The target was a bacterial crossover junction endodeoxyribonuclease of the RusA family, a group of enzymes that cut four-way DNA junctions. The sequence used, which may represent one domain of the protein, was: MIWTDHSVIRGPMGGVLYPVCPVPAPRQVRSDKWKPRPMVQKYRAFRDHIRLLKPRVENGAEIIFYLPMPKSWSKKKKSEMDGQPHRQTPDLDNLAKSFLDSVFDSDAHFSALCLEKYWAKQGGIEVVNEQG

The binder was a nanobody of 119 residues, with the starting sequence: QVQLQESGGGLVQAGGSLRLSCAASGTDVSVLPMGWYRQAPGKQREWVAGISTAGKTDYADFVKGRFTISRDNAKNTVFLQMNSLKPEDTAVYYCNRLIPFSDIDDLPWGKGTQVTVSS

Predicted structure:
Amino acid sequence: MIWTDHSVIRGPMGGVLYPVCPVPAPRQVRSDKWKPRPMVQKYRAFRDHIRLLKPRVENGAEIIFYLPMPKSWSKKKKSEMDGQPHRQTPDLDNLAKSFLDSVFDSDAHFSALCLEKYWAKQGGIEVVNEQG
Amino acid sequence: QVQLQESGGGLVQAGGSLRLSCAASGTDVSVLPMGWYRQAPGKQREWVAGISTAGKTDYADFVKGRFTISRDNAKNTVFLQMNSLKPEDTAVYYCNRLIPFSDIDDLPWGKGTQVTVSS
């Protein structure tokens, strides 16, 4: 990935950090064409945002999902949990499916990909491509 | 309670090498992205290197090619191999977990380890 100095958001792993909250892929049903459920509407908005950003995701990339800490947590709990592994729903595979389907329109053909998710102050997706 | 103990610093002549260690307790470095920062007197703490849970590494431009970050998960320890040291590398070096979007000053910092490079 190539950065520009004015548009660069550098993630903590040295990748490109997109400040877009991850959204899991829902199973869309026939009625969603006419009156989509809120989860499908949220996914479609996410997909459109990702397509506007046009992230570059190469084979062997690491994709890191940052999930916002609940507003109900105390300041002390947020300080302790910031950056810690996120081991709750949404499932990592559903987040990856949502993101990759948004980037590629069709099946992406990867031989290697690394996926991680962590708690964070706000939602984000960091893409770390292999260094050439 | 997270505790980080940095060690391995010292006085070294320019061109020399040092290996820093960061022993962690109260946290598991094997499931966290970890990094090294440094702070020279009168300057802000600056990121030096990072290592992801998957083992991918990245470096600030001013150390690229000279420093190597690594991790020994069995010892719950992170390392920074520093080669070809320059006087401008003189600083207190700190390790911590990496976080996005937040003020890193709120993290549980250790005491750091002093690196002094003489010309």
């Amino acid at each position: 990935m190539i950065w520009t100095d004015h548009s660069v958001i550098r993630g903590p792993m040295g990748g490109v950090l997109y400040p877009v909250c991850p959204v899991p892929a829902p199973r869309q049903v026939r009625s969603d064409k006419w009156k989509p459920r809120p989860m499908v509407q949220k996914y479609r908005a996410f997909r459109d945002h990702i397509r506007l950003l046009k992230p570059r995701v190469e084979n062997g990339a690491e994709i890191i999902f940052y999930l916002p800490m609940p507003k109900s947590w105390s300041k002390k709990k947020k300080s302790e949990m910031d950056g810690q592994p996120h081991r709750q729903t949404p499932d990592l595979d559903n987040l990856a499916k949502s993101f990759l389907d948004s980037v590629f329109d069709s099946d992406a053909h990867f031989s290697a990909l690394c996926l991680e998710k962590y708690w964070a102050k706000q939602g984000g997706i960091e893409v770390v491509n292999e260094q050439g | 309670q997270v505790q980080l103990q940095e060690s391995g610093g010292g006085l070294v002549q320019a061109g020399g090498s040092l290996r820093l260690s960061c022993a962690a307790s109260g946290t598991d470095v094997s499931v966290l992205p970890m990094g090294w920062y440094r702070q020279a007197p009168g300057k802000q703490r600056e990121w030096v290197a990072g290592i992801s849970t998957a083992g991918k590494t990245d470096y600030a431009d001013f150390v690229k090619g000279r420093f190597t970050i690594s991790r020994d998960n069995a010892k719950n320890t992170v390392f920074l191999q520093m080669n070809s040291l320059k006087p401008e590398d003189t600083a207190v070096y700190y390790c911590n977990r990496l976080i996005p979007f937040s003020d890193i000053d709120d993290l549980p910092w250790g005491k750091g380890t002093q690196v002094t490079v003489s010309s």

Residues were numbered sequentially along each chain, without an antibody numbering scheme. The site on the target combined strand residues, including E62, Y66, E116 and Y118, with loop segments around P12 and M13, D82 to P85, and K121 to G123. All three of the binder's complementarity-determining regions (CDRs) reached this surface. Every structure and outcome described here came from computational prediction, and none was measured in an assay. Each mutant was compared with the working design, meaning the best sequence obtained up to that point, which initially was the starting nanobody.

With V31A in CDR1, the complex was predicted to be more loosely bound. The valine had rested against target P85, whereas alanine only grazed Q84 and P85, and binder A54 lost its contact with target C114. Removing two methyl groups probably left the side chain too short to cover the proline ring. The mutation was discarded.

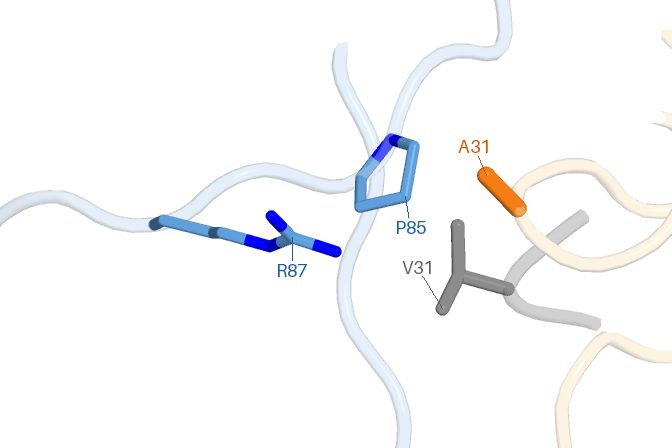
V31A near target P85 and R87, with the old side chain in gray, the new one in orange and target residues in blue. The close-ups each come from a single predicted structure, whose polar contacts are dashed; only those that persist from model to model count as bonds in the text.

With V31F in place, the binder was also expected to bind less well. Despite its size, phenylalanine made only glancing contact with target P85, R87 and Y118. Since both a smaller and a larger residue had weakened the packing on P85, the position appeared to depend on the compact shape of valine, which was retained.

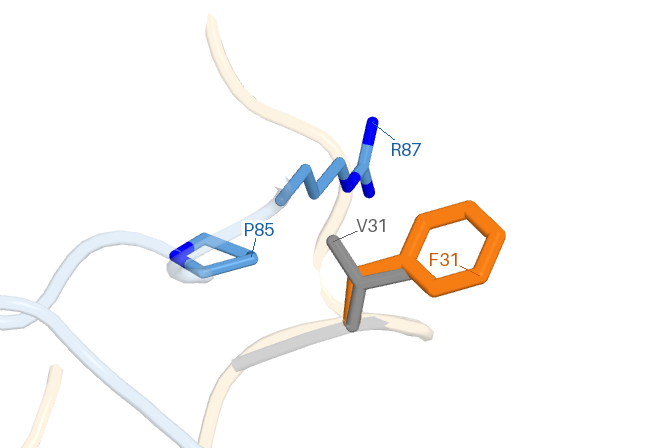
V31F with target P85 and R87.

When F101L was introduced into CDR3, predicted affinity fell sharply. The phenylalanine had lain against target L17, P19 and the Q122 to G124 segment, but the leucine mutant could not be placed on the target with confidence. Glycines leave the backbone exposed to a flat ring, and a branched aliphatic side chain may have been unable to cover the same surface. F101 was kept.

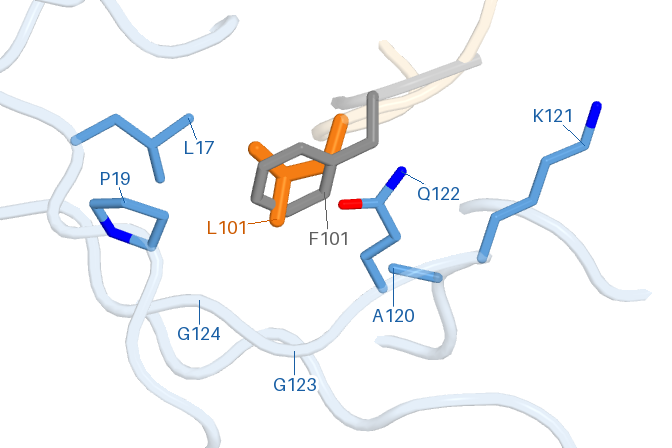
F101L with target L17, P19 and A120 to G124.

With S102H in CDR3, the modelled complex seemed about as tightly bound as before. Histidine preserved the serine's hydrogen bond to target D82 and added contact with K121. Elsewhere, gains such as a hydrogen bond from binder S52 to target E116 came with losses, including the salt bridge between binder D58 and target R10. These changes may have offset one another, and the mutation was not adopted.

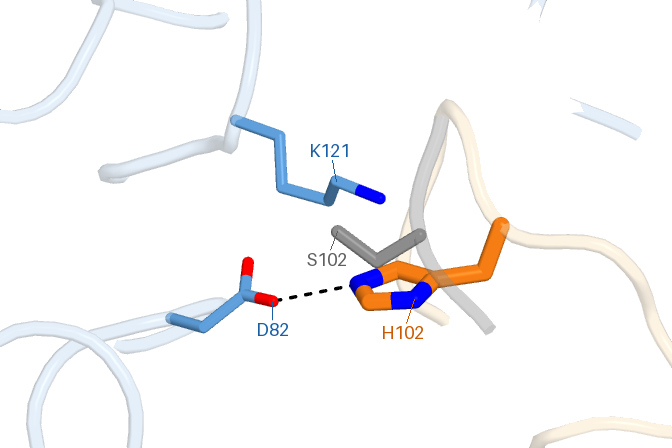
S102H with target D82 and K121.

With T27V in CDR1, the binder was predicted to bind the target less well. Threonine had only brushed target Q84, and valine made no persistent contact at all; binder A54 also parted from target C114. Such marginal contacts did not readily explain the decline, although losing the hydroxyl might have altered the loop. Threonine stayed.

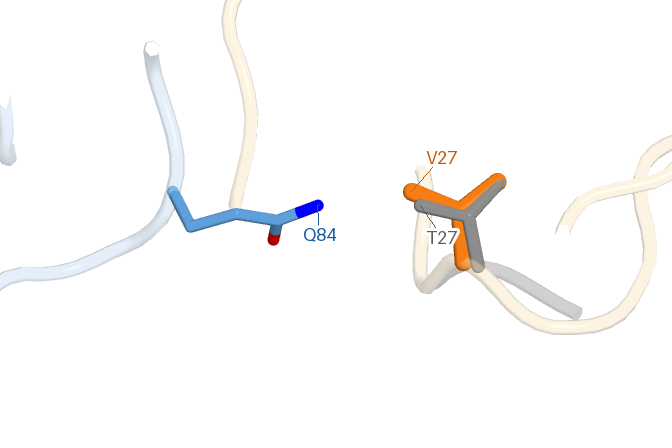
T27V with target Q84.

Introducing I99P into CDR3 caused a large drop in predicted affinity. Isoleucine had packed against target D82, and with proline no reliable binding arrangement emerged. Proline removes the backbone amide hydrogen and restricts the chain, and here it would directly precede binder P100. The consecutive prolines may have distorted the loop that presented F101, and the mutant was set aside.

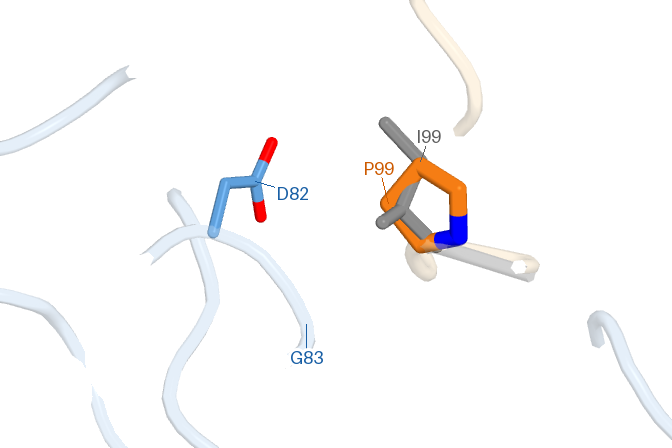
I99P with target D82 and G83.

With D106S in CDR3, the predicted strength of the complex was essentially unchanged. Both aspartate and serine made only faint contact with target S79. The negative charge therefore seemed to contribute little at this peripheral position, and the working design remained the starting sequence.

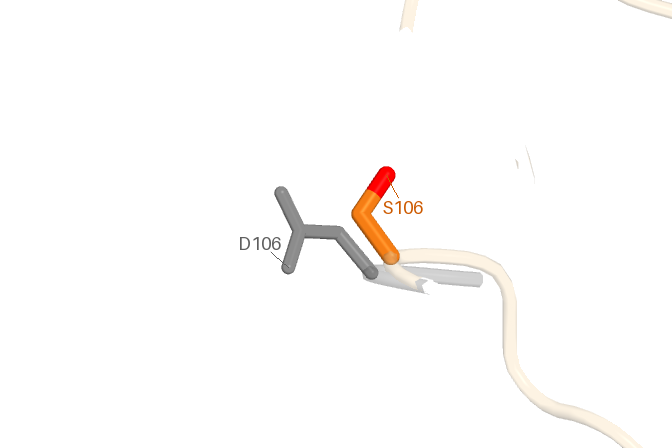
D106S, with no target residue close enough to be drawn.

With S52T in CDR2, the binder was expected to bind more weakly. Serine had touched target M13 and hydrogen-bonded to E62. Threonine kept the M13 contact but bonded to E116 instead, also packing against it. Although some neighboring contacts were gained, binder V31, P33 and A54 lost their packing on target P85, M13 and C114, respectively. The added methyl group may have shifted the binder in a confined part of the site, and the mutation was rejected.

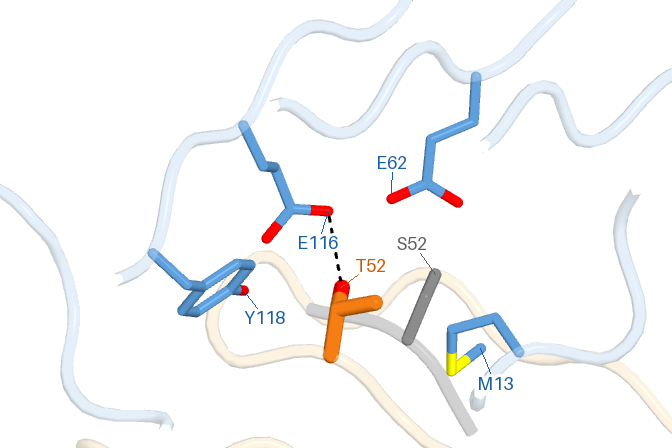
S52T with target M13, E62, E116 and Y118.

When S52R was placed at the same position, computed affinity fell steeply. Arginine retained contact with target M13 and formed a salt bridge with E62, but binder K56 lost its hydrogen bond to the backbone of target G60, while binder A54 and D58 lost contact with target C114 and G14. The charge suited the nearby glutamates, yet the bulk apparently disturbed the rest of CDR2. Serine was again retained.

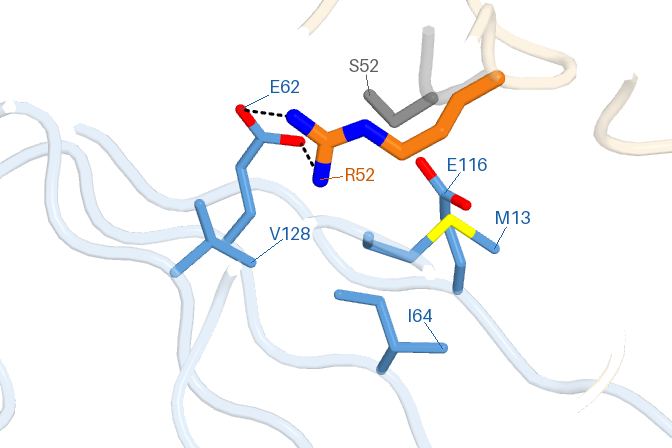
S52R with target M13, E62, I64, E116 and V128.

With L32I in CDR1, the complex was predicted to be more tightly bound. Leucine had contacted target Q84 and P85, and isoleucine maintained this packing while also reaching Y118. Because the two residues are isomers, the benefit probably came from shape, with the branch nearer the backbone bringing nonpolar surface toward the tyrosine. This mutant became the working design.

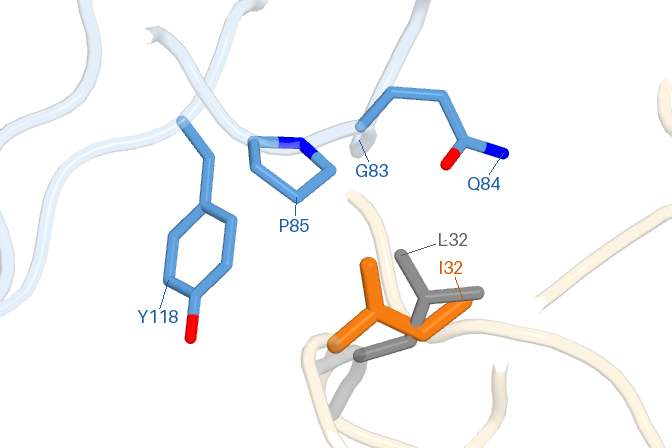
L32I with target G83, Q84, P85 and Y118.

With T53V added in CDR2, the binder was expected to bind better still. Threonine had hydrogen-bonded to target Y118, whereas valine, similar in shape but lacking the hydroxyl, packed against E116. Binder A54 gained packing and a backbone hydrogen bond with target E62, and binder R97 gained a hydrogen bond to the backbone of target E80. The original polar contact thus seemed dispensable, perhaps because its loss let the loop settle more closely. L32I+T53V was carried forward.

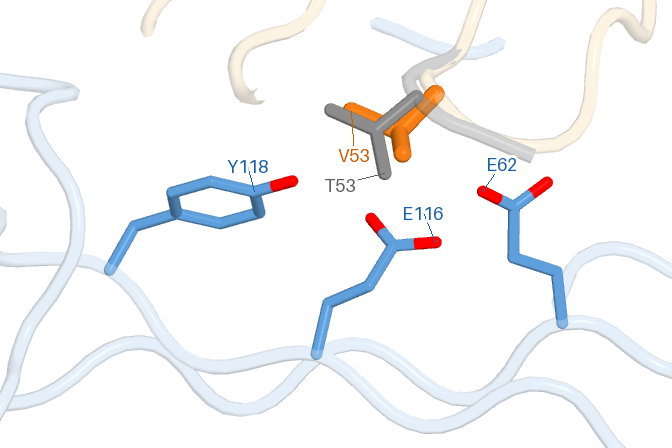
T53V with target E62, E116 and Y118.

When S102H was introduced into this double mutant, predicted affinity fell. This time histidine failed to preserve the hydrogen bond to target D82 and merely skimmed R10. Binder A54 lost its interactions with target E62, and binder K56 its contact with target V128. A substitution tolerated in the starting sequence was therefore unfavorable in this background, possibly because the binder sat differently. It was not kept.

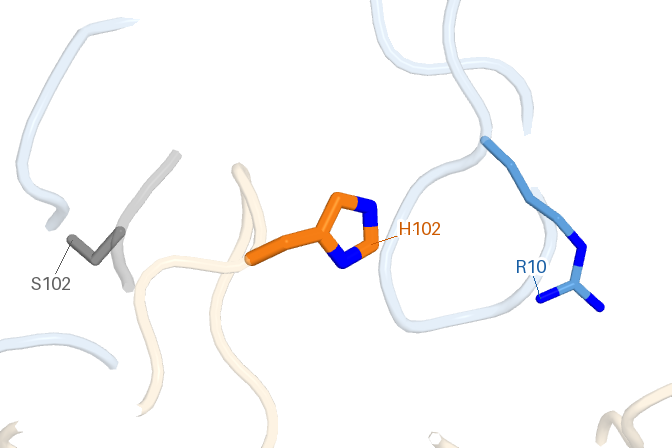
S102H with target R10, shown with the previous binder superimposed on the new pose.

With P100I in CDR3, the modelled complex seemed much more loosely bound. Proline had fitted against target P12, Y66 and A120, and the isoleucine mutant yielded no dependable placement. A nonpolar side chain was evidently insufficient on its own, suggesting a need for the compact ring or the backbone constraint of proline. The working design was unchanged.

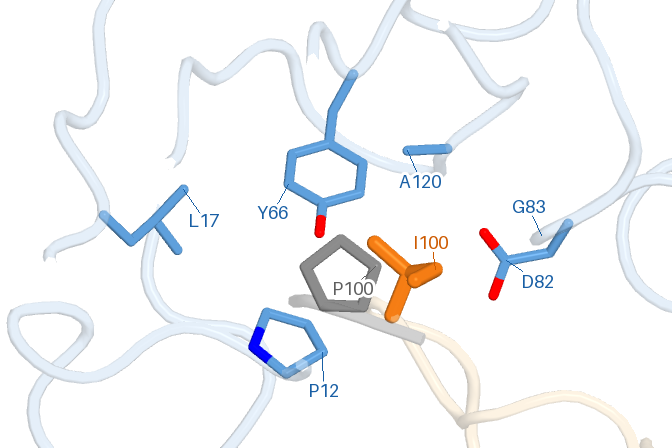
P100I with target P12, L17, Y66, D82, G83 and A120.

With P33L in CDR1, the binder was predicted to bind the target better. Proline had contacted target M13 and Y118; leucine kept these and extended to I64 and Y66, probably filling a hydrophobic patch more completely. Binder W47, in the framework, gained contact with target M13 and a hydrogen bond to the backbone of P12. The improvement came even though binder I32 lost contact with target Y118 and binder A54 with target E62. L32I+P33L+T53V became the working design.

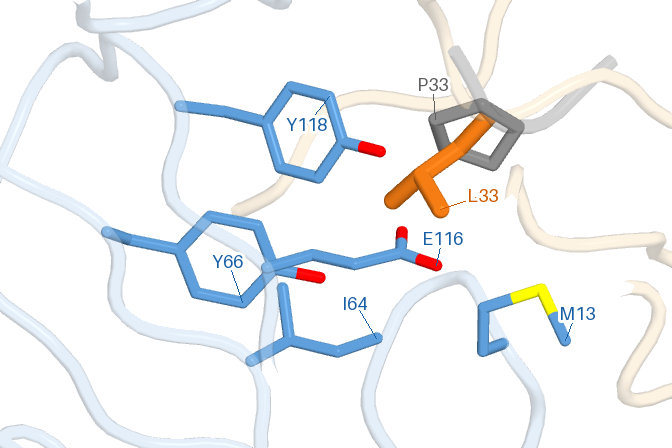
P33L with target M13, I64, Y66, E116 and Y118.

Putting P100H into the triple mutant greatly reduced its predicted affinity. Histidine still touched target Y66 and A120, but exchanged P12 for L17, and the adjacent binder F101 lost its packing on target P19, G123 and G124. Together with the isoleucine result, this suggested that proline both fitted its own site and positioned the neighboring aromatic ring. P100 was preserved.

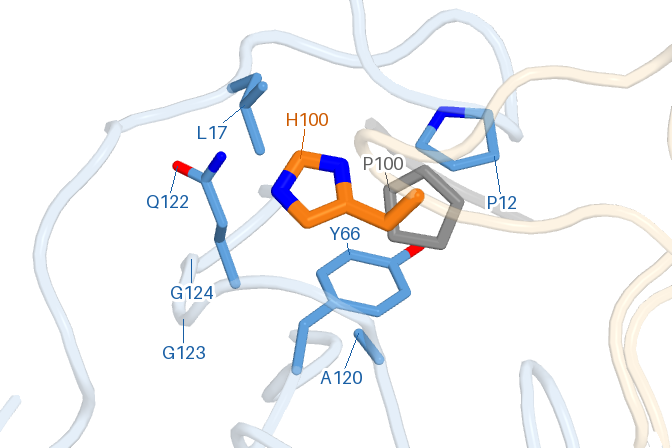
P100H with target P12, L17, Y66, A120 and Q122 to G124.

With S52V, the complex was predicted to be far more loosely bound. In the working design, serine hydrogen-bonded to both target E62 and E116. Valine touched these residues and M13 but had no hydroxyl to offer the carboxylates. Binder V53 moved its packing from target E116 to Y118, and binder L33 and A54 lost contact with target I64 and C114. The results with threonine, arginine and valine together implied a need for both small size and a hydrogen-bond donor, and serine remained.

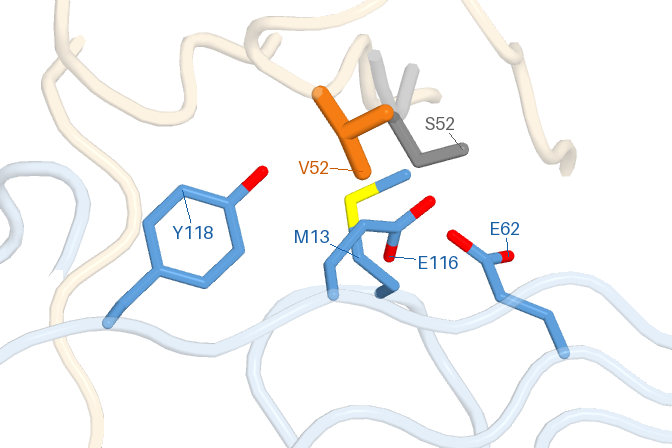
S52V with target M13, E62, E116 and Y118.

With T57D in CDR2, the binder was expected to bind about as well as before. Threonine had been in loose contact with target M13 and G132, and aspartate lightly touched only M13. The new charge found no partner, which was consistent with a position at the margin of the interface. The mutation was not taken forward.

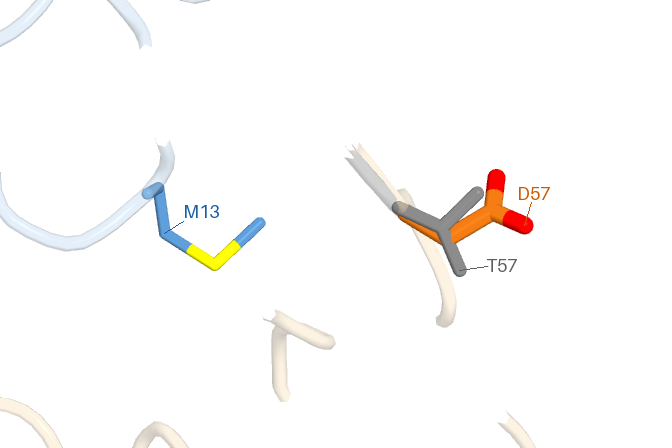
T57D with target M13.

The best design overall was L32I+P33L+T53V, which had a confidently modelled interface and was predicted to bind far better than the starting nanobody. Its sequence was: QVQLQESGGGLVQAGGSLRLSCAASGTDVSVILMGWYRQAPGKQREWVAGISVAGKTDYADFVKGRFTISRDNAKNTVFLQMNSLKPEDTAVYYCNRLIPFSDIDDLPWGKGTQVTVSS

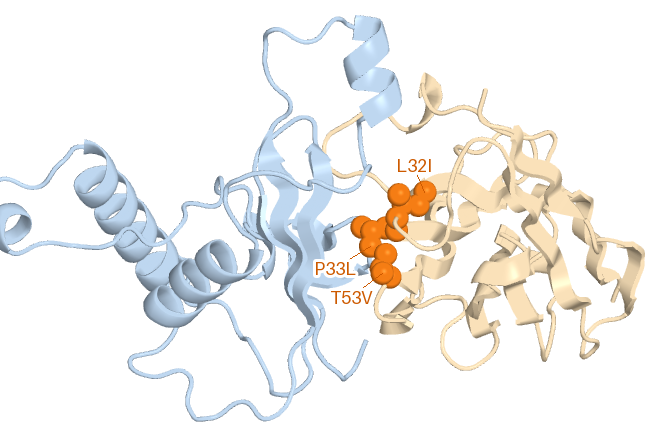
The final complex, with the target in pale blue, the binder in pale orange and side chains that differ from the start as orange spheres.

Taken together, the predictions favored a binder that covered the target's nonpolar surface with closely fitting aliphatic side chains. In CDR1, these were valine at 31 against target P85, isoleucine at 32 beside Q84, and leucine at 33 across M13, I64, Y66 and Y118. In CDR2, they favored valine at 53 against target E116 and a small serine at 52, whose hydroxyl served both E62 and E116. In CDR3, they favored isoleucine at 99 beside target D82, proline at 100 against P12, Y66 and A120, and phenylalanine at 101 over L17, P19 and Q122 to G124, with serine at 102 bonding to D82. Binder K56 and R97 supplied a salt bridge to target E130 and hydrogen bonds to the target backbone, although neither was varied.

The predictions argued most strongly against proline at binder position 99, replacement of P100 or F101, and bulky or nonpolar residues at 52. They also disfavored resizing V31, valine at 27 and, in the improved background, histidine at 102, while changing the charge at peripheral positions 57 and 106 made little difference. The computed gains came instead from modest hydrophobic substitutions in CDR1 and CDR2, with the CDR3 contact segment left intact.